A tyrosine on one helix of the target stands out at this site: binder side chains gather around its ring while it hydrogen-bonds to the binder's backbone. The target is a UBN2_3 domain-containing protein from Cephalotus follicularis, and the binder is a helical minibinder of 87 residues. Every structure and outcome described here comes from computational prediction, not from measurement.

Target sequence: MKNYFLWEFAFRMYVMGKELWGIVDGTLAEPEDATSGGYIKWHTQNAKVVSWMLSTVESHIDVNLRPYKTASAMRTYLKEVFFQDNEARQFQLENEIAEFQQGDRSVQEYCSAFMALWQKYSSLVY

Starting binder: PSEEEKKEVKEELKEMPGKGELMFLRQLKKEAKTNPAAAEVLRLLLSGDPDEDDEEIMAKMMRNMQKLSPEAQQIFTAFMMAMAALA

Structure prediction before any mutation:
């Protein structure tokens, strides 16, 4: 995760595509207790979103998210940590982009490398 | 199958979204010189306007993403695929 806002946009698109954004923004409310209707369903859905969030962030960020129990709380933490004055962040990002440009890869090369890794990983599962 | 080998491949796969992010931002920076939509996406990704709420930012992103070059859209799609594979 090099850019929080790009990650957050992609995360939102994926979660909205699963019809689970209400878990993150709170419009689908957490049931009061284990005897409430929908308790298991809500916590199963929340666990799916949390799992995806933890899988897509870098390891040092993952460690900082583990104290939180809900996708909503984790998103709030990420937003607060990464919503900073942009001058220093923009300067650092410009340097990363410039360094990356010297090792250019085409879109096709990136996609091919991803597909190769995914096929290798999938074959190891079976 | 080796659990060590599976872990090593998973670790490599985890690096792919970050590379896609940098490729996309590089492409946006290049296009922003002549494409107002790319300039707007880049602005939204770098700072966001404090007067803009999440829904407004999302709507602006969705409108302007459609106006990006085919190359920029392909990079973003590959980035989404890499993120989805880790889910």
């Amino acid at each position: 995760m090099k850019n929080y806002f790009l990650w957050e946009f992609a995360f939102r698109m994926y979660v909205m595509g699963k019809e689970l954004w209400g878990i993150v923004d709170g419009t689908l409310a957490e049931p009061e207790d284990a005897t409430s209707g929908g308790y298991i369903k809500w916590h199963t859905q929340n666990a799916k979103v949390v799992s995806w969030m933890l899988s897509t962030v870098e390891s040092h960020i993952d460690v900082n998210l583990r104290p939180y129990k809900t996708a909503s709380a984790m998103r709030t933490y990420l937003k607060e940590v990464f919503f900073q004055d942009n001058e220093a962040r923009q300067f650092q990002l410009e340097n990363e982009i410039a360094e990356f440009q010297q090792g250019d890869r085409s879109v096709q090369e990136y996609c091919s490398a991803f597909m190769a890794l995914w096929q290798k990983y999938s074959s190891l599962v079976y | 199958p080796s659990e060590e080998e599976k872990k090593e491949v998973k670790e490599e796969l985890k690096e792919m979204p970050g590379k896609g992010e940098l490729m996309f931002l590089r492409q946006l920076k290049k296009e922003a010189k002549t494409n107002p939509a790319a300039a707007e996406v880049l602005r939204l990704l770098l700072s966001g306007d404090p007067d803009e709420d999440d829904e407004e930012i999302m709507a602006k992103m969705m409108r302007n993403m459609q106006k990006l070059s085919p190359e920029a859209q392909q990079i973003f799609t590959a980035f989404m695929m890499a993120m989805a594979a880790l889910a």

Each trial edits the template, meaning the best binder so far, and is judged against it. Edited residues always belong to the binder, and the residues they touch belong to the target.

Q: What does Pro17Met do in the binder's first helix, where the proline only grazes target Tyr110?

A: The predicted effect is positive, and Met17 enters the template. It too only grazes Tyr110, so its own contacts do not explain the gain. Removing a proline may let the helix form more regularly.

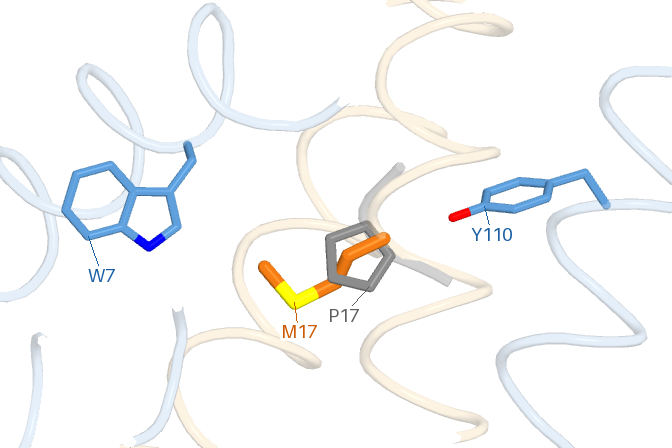
Pro17Met near target Trp7 and Tyr110, with the old side chain gray, the new one orange and target residues blue. Here and below, any dashes link polar atoms that lie close in one sampled model; the discussion ignores those that don't recur across predictions.

Q: Met81, in the fourth helix, lies against target Phe114, Met115 and Trp118. What comes of Met81Ile?

A: The modelled interaction is about the same, and the template stands. Isoleucine loses Met115 but keeps both aromatic partners, suggesting that the Met115 contact matters little.

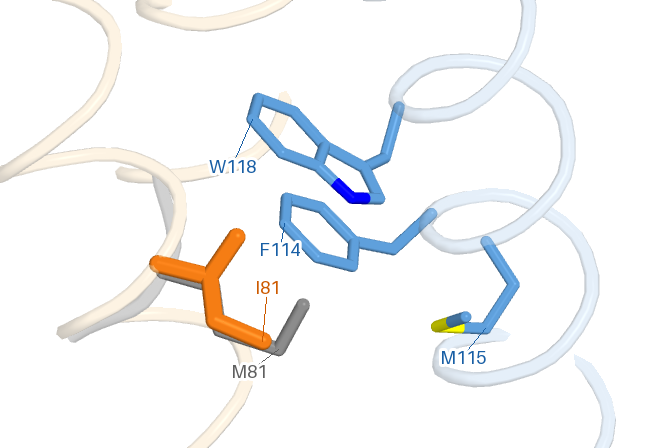
Met81Ile beside target Phe114, Met115 and Trp118.

Q: How do Glu11Trp, Leu13Gln and Phe76Leu fare together? Glu11 has no lasting partner, Leu13 touches target Phe114, Leu117 and Tyr121, and Phe76 touches Leu6, Phe9 and Ala10.

A: The modelled interaction gets far weaker, and the binder sits differently. Neither Trp11 nor Gln13 holds a contact, and Leu76 merely brushes Leu6. Disrupting two hydrophobic patches is the likely cause, though the edits cannot be separated.

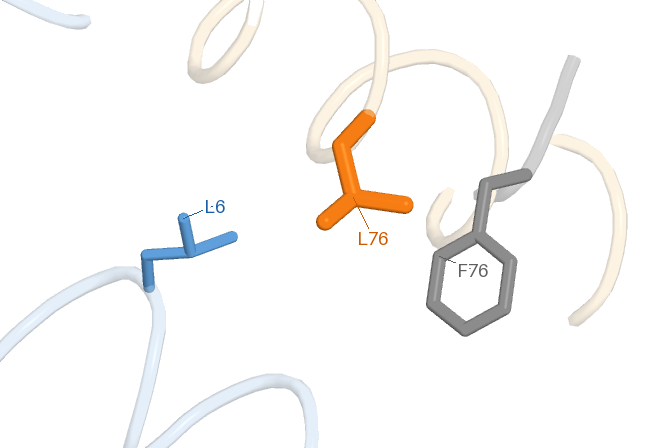
Phe76Leu near target Leu6, with the template overlaid on the variant.

Q: In the second helix, Leu46 touches target Leu93 and makes a backbone hydrogen bond to Arg89. What about Leu46Phe?

A: The predicted effect is neutral, so leucine stays. The ring reaches Phe5, Gln90 and Leu93 but the hydrogen bond is gone, perhaps an even trade.

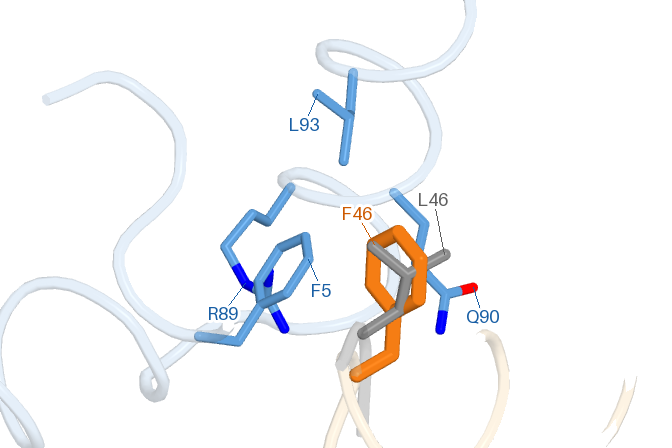
Leu46Phe among target Phe5, Arg89, Gln90 and Leu93.

Q: What follows from Lys10Phe and Leu22Phe in the first helix, where Lys10 skims target Tyr121 and Leu22 meets Lys2 and Phe100?

A: The modelled interaction hardly changes, and neither edit is kept. Phe10 settles against Tyr121, while Phe22 keeps Phe100 and exchanges Lys2 for Glu96. Extra aromatic surface seems to add little here.

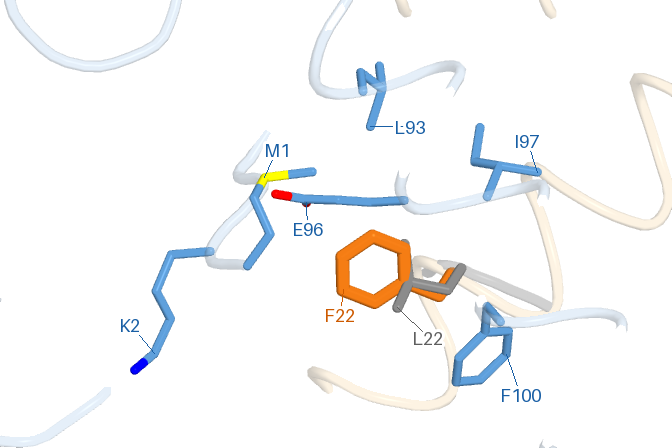
Leu22Phe with target Lys2, Glu96 and Phe100.

Q: Met61, in the third helix, rests on target Phe9. How does Met61Gln turn out?

A: The predicted effect is strongly negative. The binder can no longer be placed reliably on the target. Glutamine is close to methionine in size but polar, which suggests that Phe9 needs a nonpolar cover.

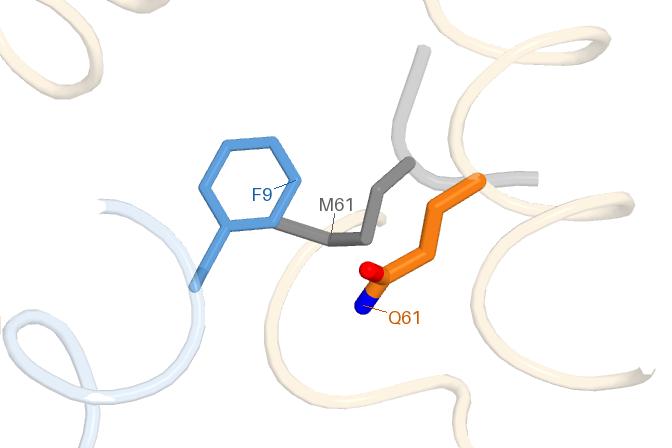
Met61Gln beside target Phe9, overlaid on the template's pose.

Q: Lys19 sits near the like charge of target Arg105, and Leu46 still meets Arg89 and Leu93. What happens with Lys19Tyr and Leu46His?

A: The modelled interaction becomes much weaker. No dependable arrangement emerges, so contacts offer no explanation. Polar histidine may suit the Leu93 surface less than leucine or phenylalanine does, but the tyrosine could also be responsible.

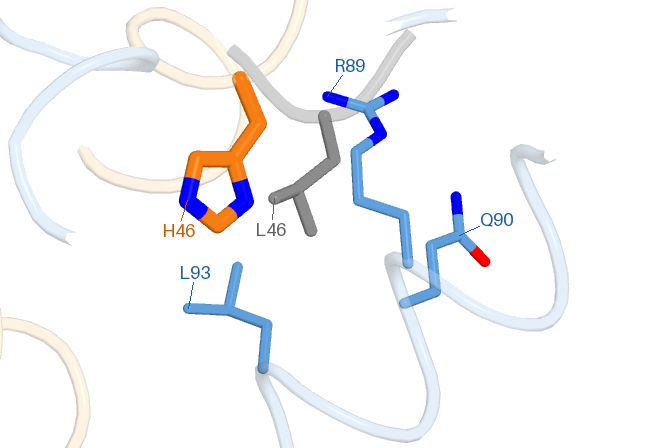
Leu46His near target Arg89, Gln90 and Leu93, overlaid on the template's pose.

Q: What of Met65Leu with Phe79Tyr? Met65 lies on target Phe9, and Phe79, in the fourth helix, on Leu6, Trp7 and Ala10.

A: The pair has a large negative predicted effect, and the binder's placement becomes uncertain. Branched leucine may fit Phe9 less well than flexible methionine, though this trial isolates neither edit.

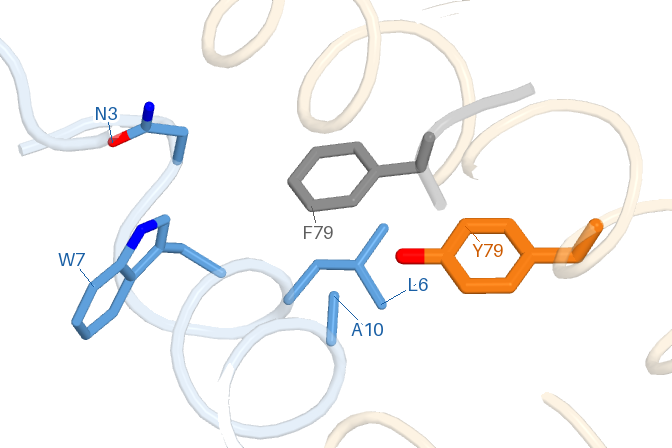
Phe79Tyr near target Leu6, Trp7 and Ala10, overlaid on the template's pose.

Q: How do Glu12Trp, Leu46Trp and Asp54Pro combine? Glu12 touches target Leu117, and Leu46 meets Arg89 and Leu93. Asp54 forms salt bridges with Arg75 and Lys79 and a backbone hydrogen bond to Arg12.

A: The modelled interaction gets far weaker, leaving no trustworthy structure to inspect. Proline removes a charge and may distort the third helix, and either tryptophan may be too bulky.

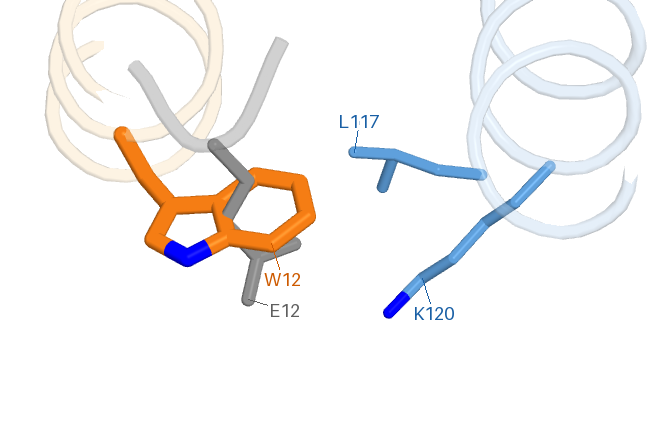
Glu12Trp near target Leu117 and Lys120, overlaid on the template's pose.

Q: What results from Gln27Met, Phe79Tyr and Met81Gly? Gln27 grazes target Val107, Phe79 touches Leu6, Trp7 and Ala10, and Met81 touches Phe114, Met115 and Trp118.

A: The modelled interaction gets stronger, and all three join the template. Met27 still only grazes Val107, Tyr79 touches Trp7, Ala10 and now Phe114, and Gly81 just brushes Trp118. Removing bulk at position 81 may let the fourth helix settle differently, but no single edit can take the credit. Tyr79 is evidently tolerated here, which casts suspicion on Met65Leu in the earlier pair.

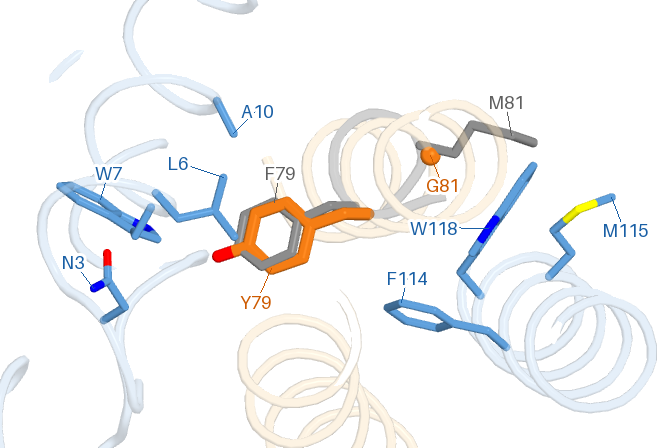
Phe79Tyr and Met81Gly with target Trp7, Ala10, Phe114 and Trp118.

Q: What do Lys14Met, Met16Ala and Glu21Leu do in the first helix? Lys14 hydrogen-bonds to the backbone of target Val57, and Met16 lies against Tyr110, Phe114 and Leu117. Glu21 touches Met1, Lys2 and Leu6 and hydrogen-bonds to the backbone of Lys2 and Asn3.

A: Their predicted effect is sharply negative. Met14 only skims Thr56, Val57 and Glu58. Ala16 keeps a backbone hydrogen bond to Tyr110 but rests on Phe114 alone, and Leu21 retains just Leu6. Lost packing and lost hydrogen bonds probably both contribute.

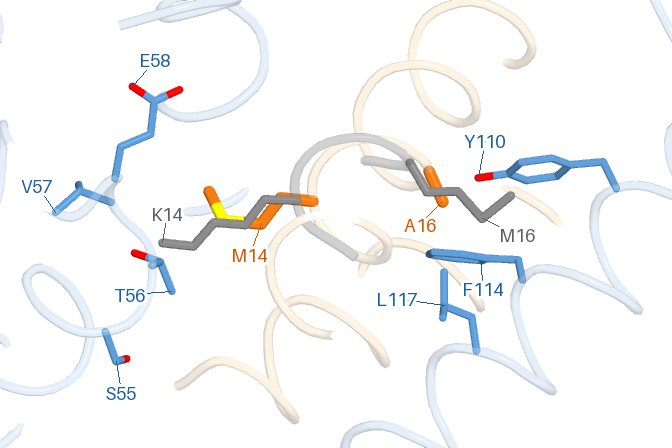
Met16Ala and Lys14Met with target Val57, Tyr110, Phe114 and Leu117.

Q: Lys6, early in the first helix, touches target Leu124. What does Lys6Leu bring?

A: The modelled interaction stays about level, and the template is unchanged. Leucine adds a contact with Tyr121, but more packing at this edge of the interface appears to count for little.

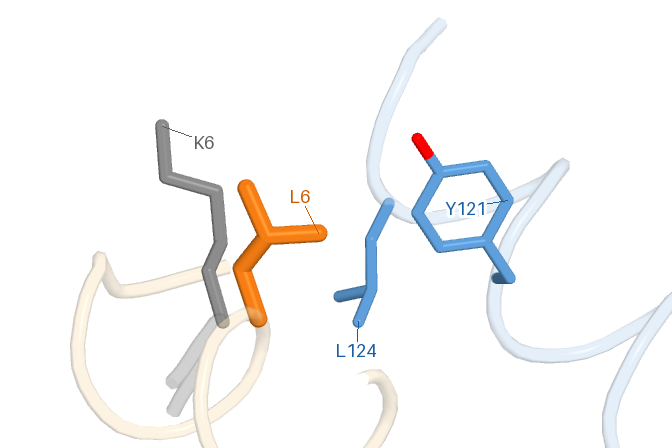
Lys6Leu beside target Tyr121 and Leu124.

Q: How about Met16Ala, Leu46Glu and Ser47Asn? Met16 covers target Tyr110, Phe114 and Leu117, Leu46 now touches Gln90, and the loop residue Ser47 makes a backbone hydrogen bond to Asn86.

A: The modelled interaction is much weaker, with no reliable placement of the binder. Met16Ala is shared with an earlier large loss, which suggests that the long side chain matters, though that edit is not tested alone.

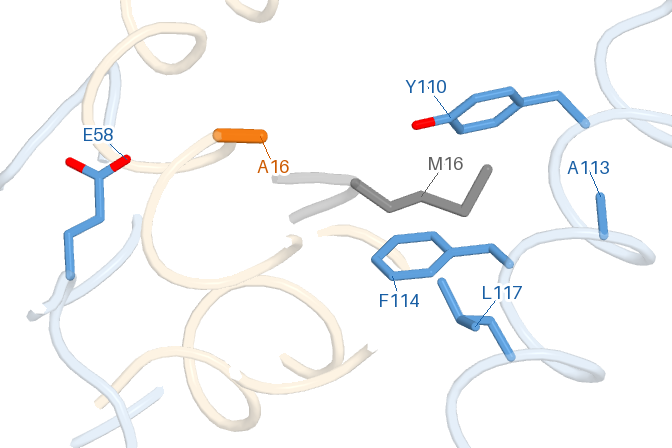
Met16Ala near target Tyr110, Phe114 and Leu117, overlaid on the template's pose.

Q: What does Glu12Trp do by itself, replacing the first-helix glutamate that lies along target Leu117?

A: Its predicted effect is strongly negative, and the complex takes no clear form. The bulky indole may not fit beside Leu117, or the lost charge may matter. This edit could have been enough to cause the loss in the earlier trio that contained it.

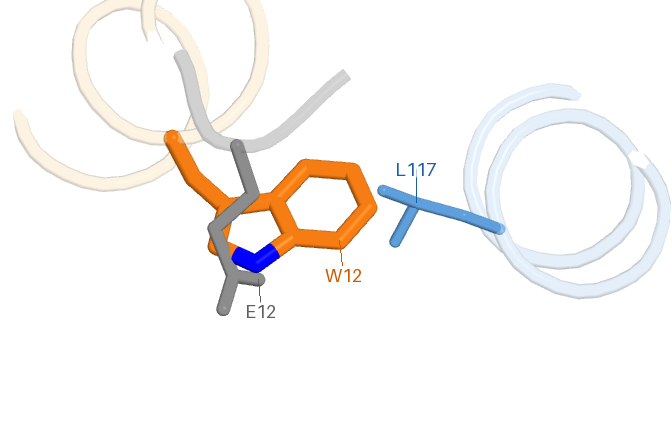
Glu12Trp beside target Leu117, overlaid on the template's pose.

Q: Lys14 touches target Val57 and bonds to its backbone, while Lys19 now rests on Phe100. What comes of Lys14Phe with Lys19Glu?

A: The predicted effect is positive, and the template takes both. Phe14 gives up the hydrogen bond but spreads over Met1, Thr56, Val57 and Glu58, and Glu19 touches Phe100 and Tyr110. Broader packing may help, as may an acidic residue in the neighbourhood of target Arg105, although no salt bridge appears there. The share of each edit is unknown.

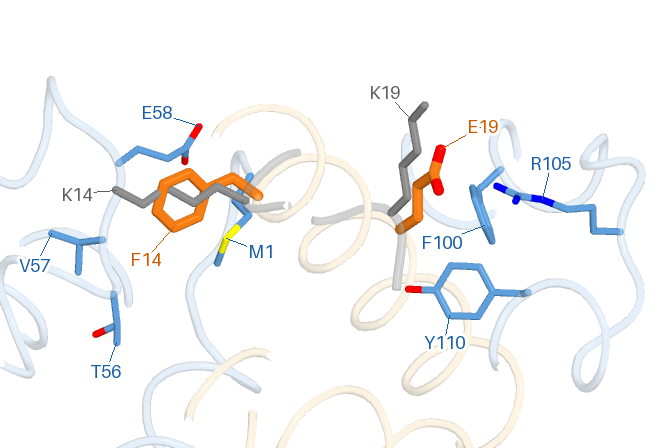
Lys14Phe and Lys19Glu with target Met1, Thr56, Val57, Glu58, Phe100, Arg105 and Tyr110.

Q: What follows from Glu19Leu and Leu86Phe? Glu19 touches target Phe100 and Tyr110. Leu86, ending the fourth helix, touches Thr56 and Tyr121 and makes a backbone hydrogen bond to Ser55.

A: The modelled interaction gets far weaker. Leu19 loses Tyr110, while Phe86 keeps its partners and also presses on Ser55. Elsewhere, binder Met16, Phe76 and Met80 lose some packing. The larger ring may shift the binder, or the missing glutamate may be the cause.

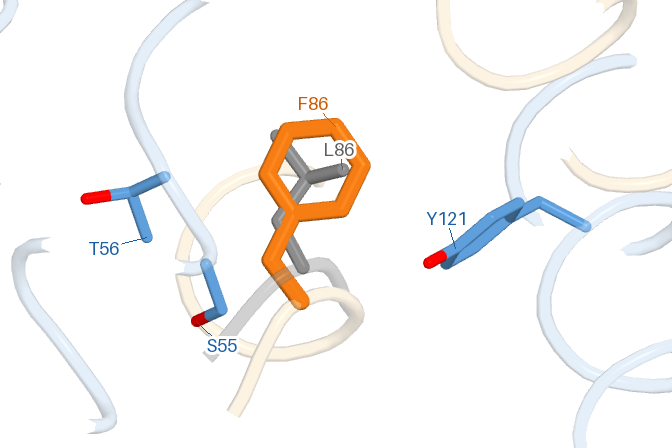
Leu86Phe among target Ser55, Thr56 and Tyr121.

Q: Met65 lies on target Phe9, and Gly81 brushes Trp118. How do Met65Asn and Gly81Tyr fare?

A: The predicted effect is negative, and neither is kept. Tyr81 does lie against Trp118, but Asn65 holds no lasting contact. Uncovering part of Phe9 plausibly costs more than the tyrosine adds, though crowding at position 81 is also possible.

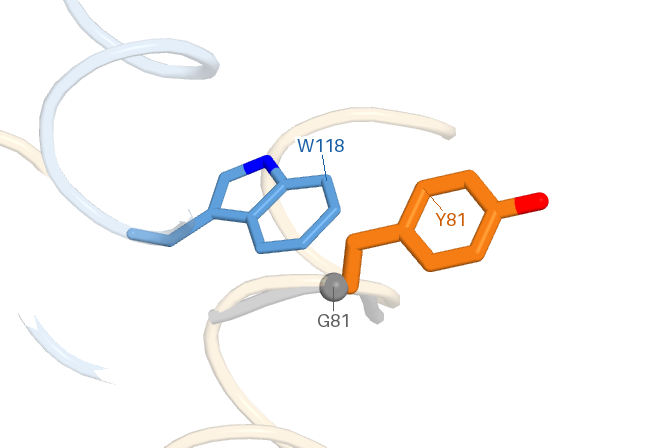
Gly81Tyr beside target Trp118.

Q: Glu21 now touches target Asn3, Phe5 and Leu6, and hydrogen-bonds to the backbone of Phe5 and Leu6. What does Glu21Trp do?

A: It makes the modelled interaction far weaker. Trp21 touches Asn3, Leu6 and Leu93 and bonds to the backbone of Lys2, but the bonds to Phe5 and Leu6 vanish. Glutamate probably caps the exposed backbone amides at the start of the target's helix, which tryptophan's side chain cannot do.

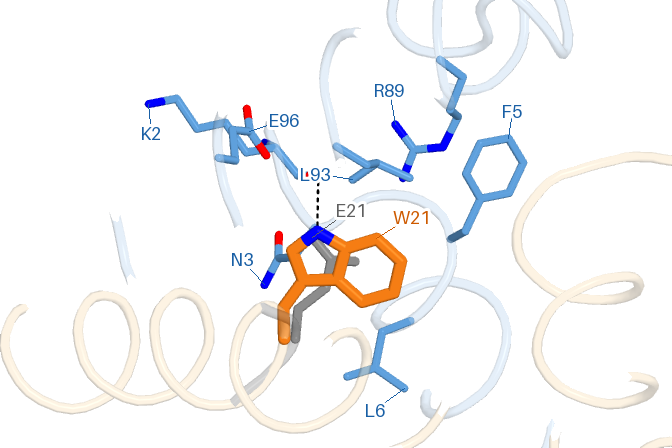
Glu21Trp with target Lys2, Asn3, Phe5, Leu6 and Leu93.

The best design overall carries Lys14Phe, Pro17Met, Lys19Glu, Gln27Met, Phe79Tyr and Met81Gly. Its modelled interaction is far stronger than that of the starting binder, and its interface is predicted with confidence.

Final binder: PSEEEKKEVKEELFEMMGEGELMFLRMLKKEAKTNPAAAEVLRLLLSGDPDEDDEEIMAKMMRNMQKLSPEAQQIFTAYMGAMAALA

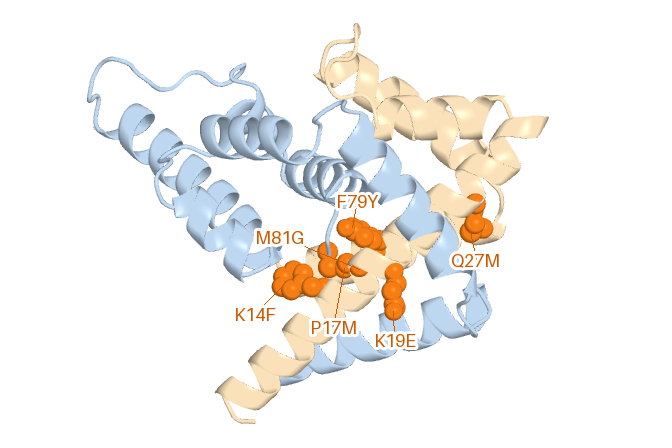
The whole final complex, with the target pale blue, the binder pale orange and the side chains that differ from the start as orange spheres.

The predictions favor a binder that covers two hydrophobic areas of this target. Binder Leu13 and Met16 lie along the face formed by target Tyr110, Phe114, Leu117 and Tyr121, while binder Met61, Met65 and Phe76 surround target Phe9. Sizeable nonpolar side chains appear to suit all of these positions, with the most direct evidence at Met61. Glutamate is favored over tryptophan at binder position 21, where it bonds to the target's backbone, and at position 12, beside target Leu117.

The predictions also favor methionine over proline at binder position 17, Phe14 together with Glu19, and Tyr79 together with Gly81 and Met27. They disfavor variants that put polar or much smaller residues at the hydrophobic anchors, and they show no clear gain from greasier side chains at binder positions 6, 10, 22 or 46.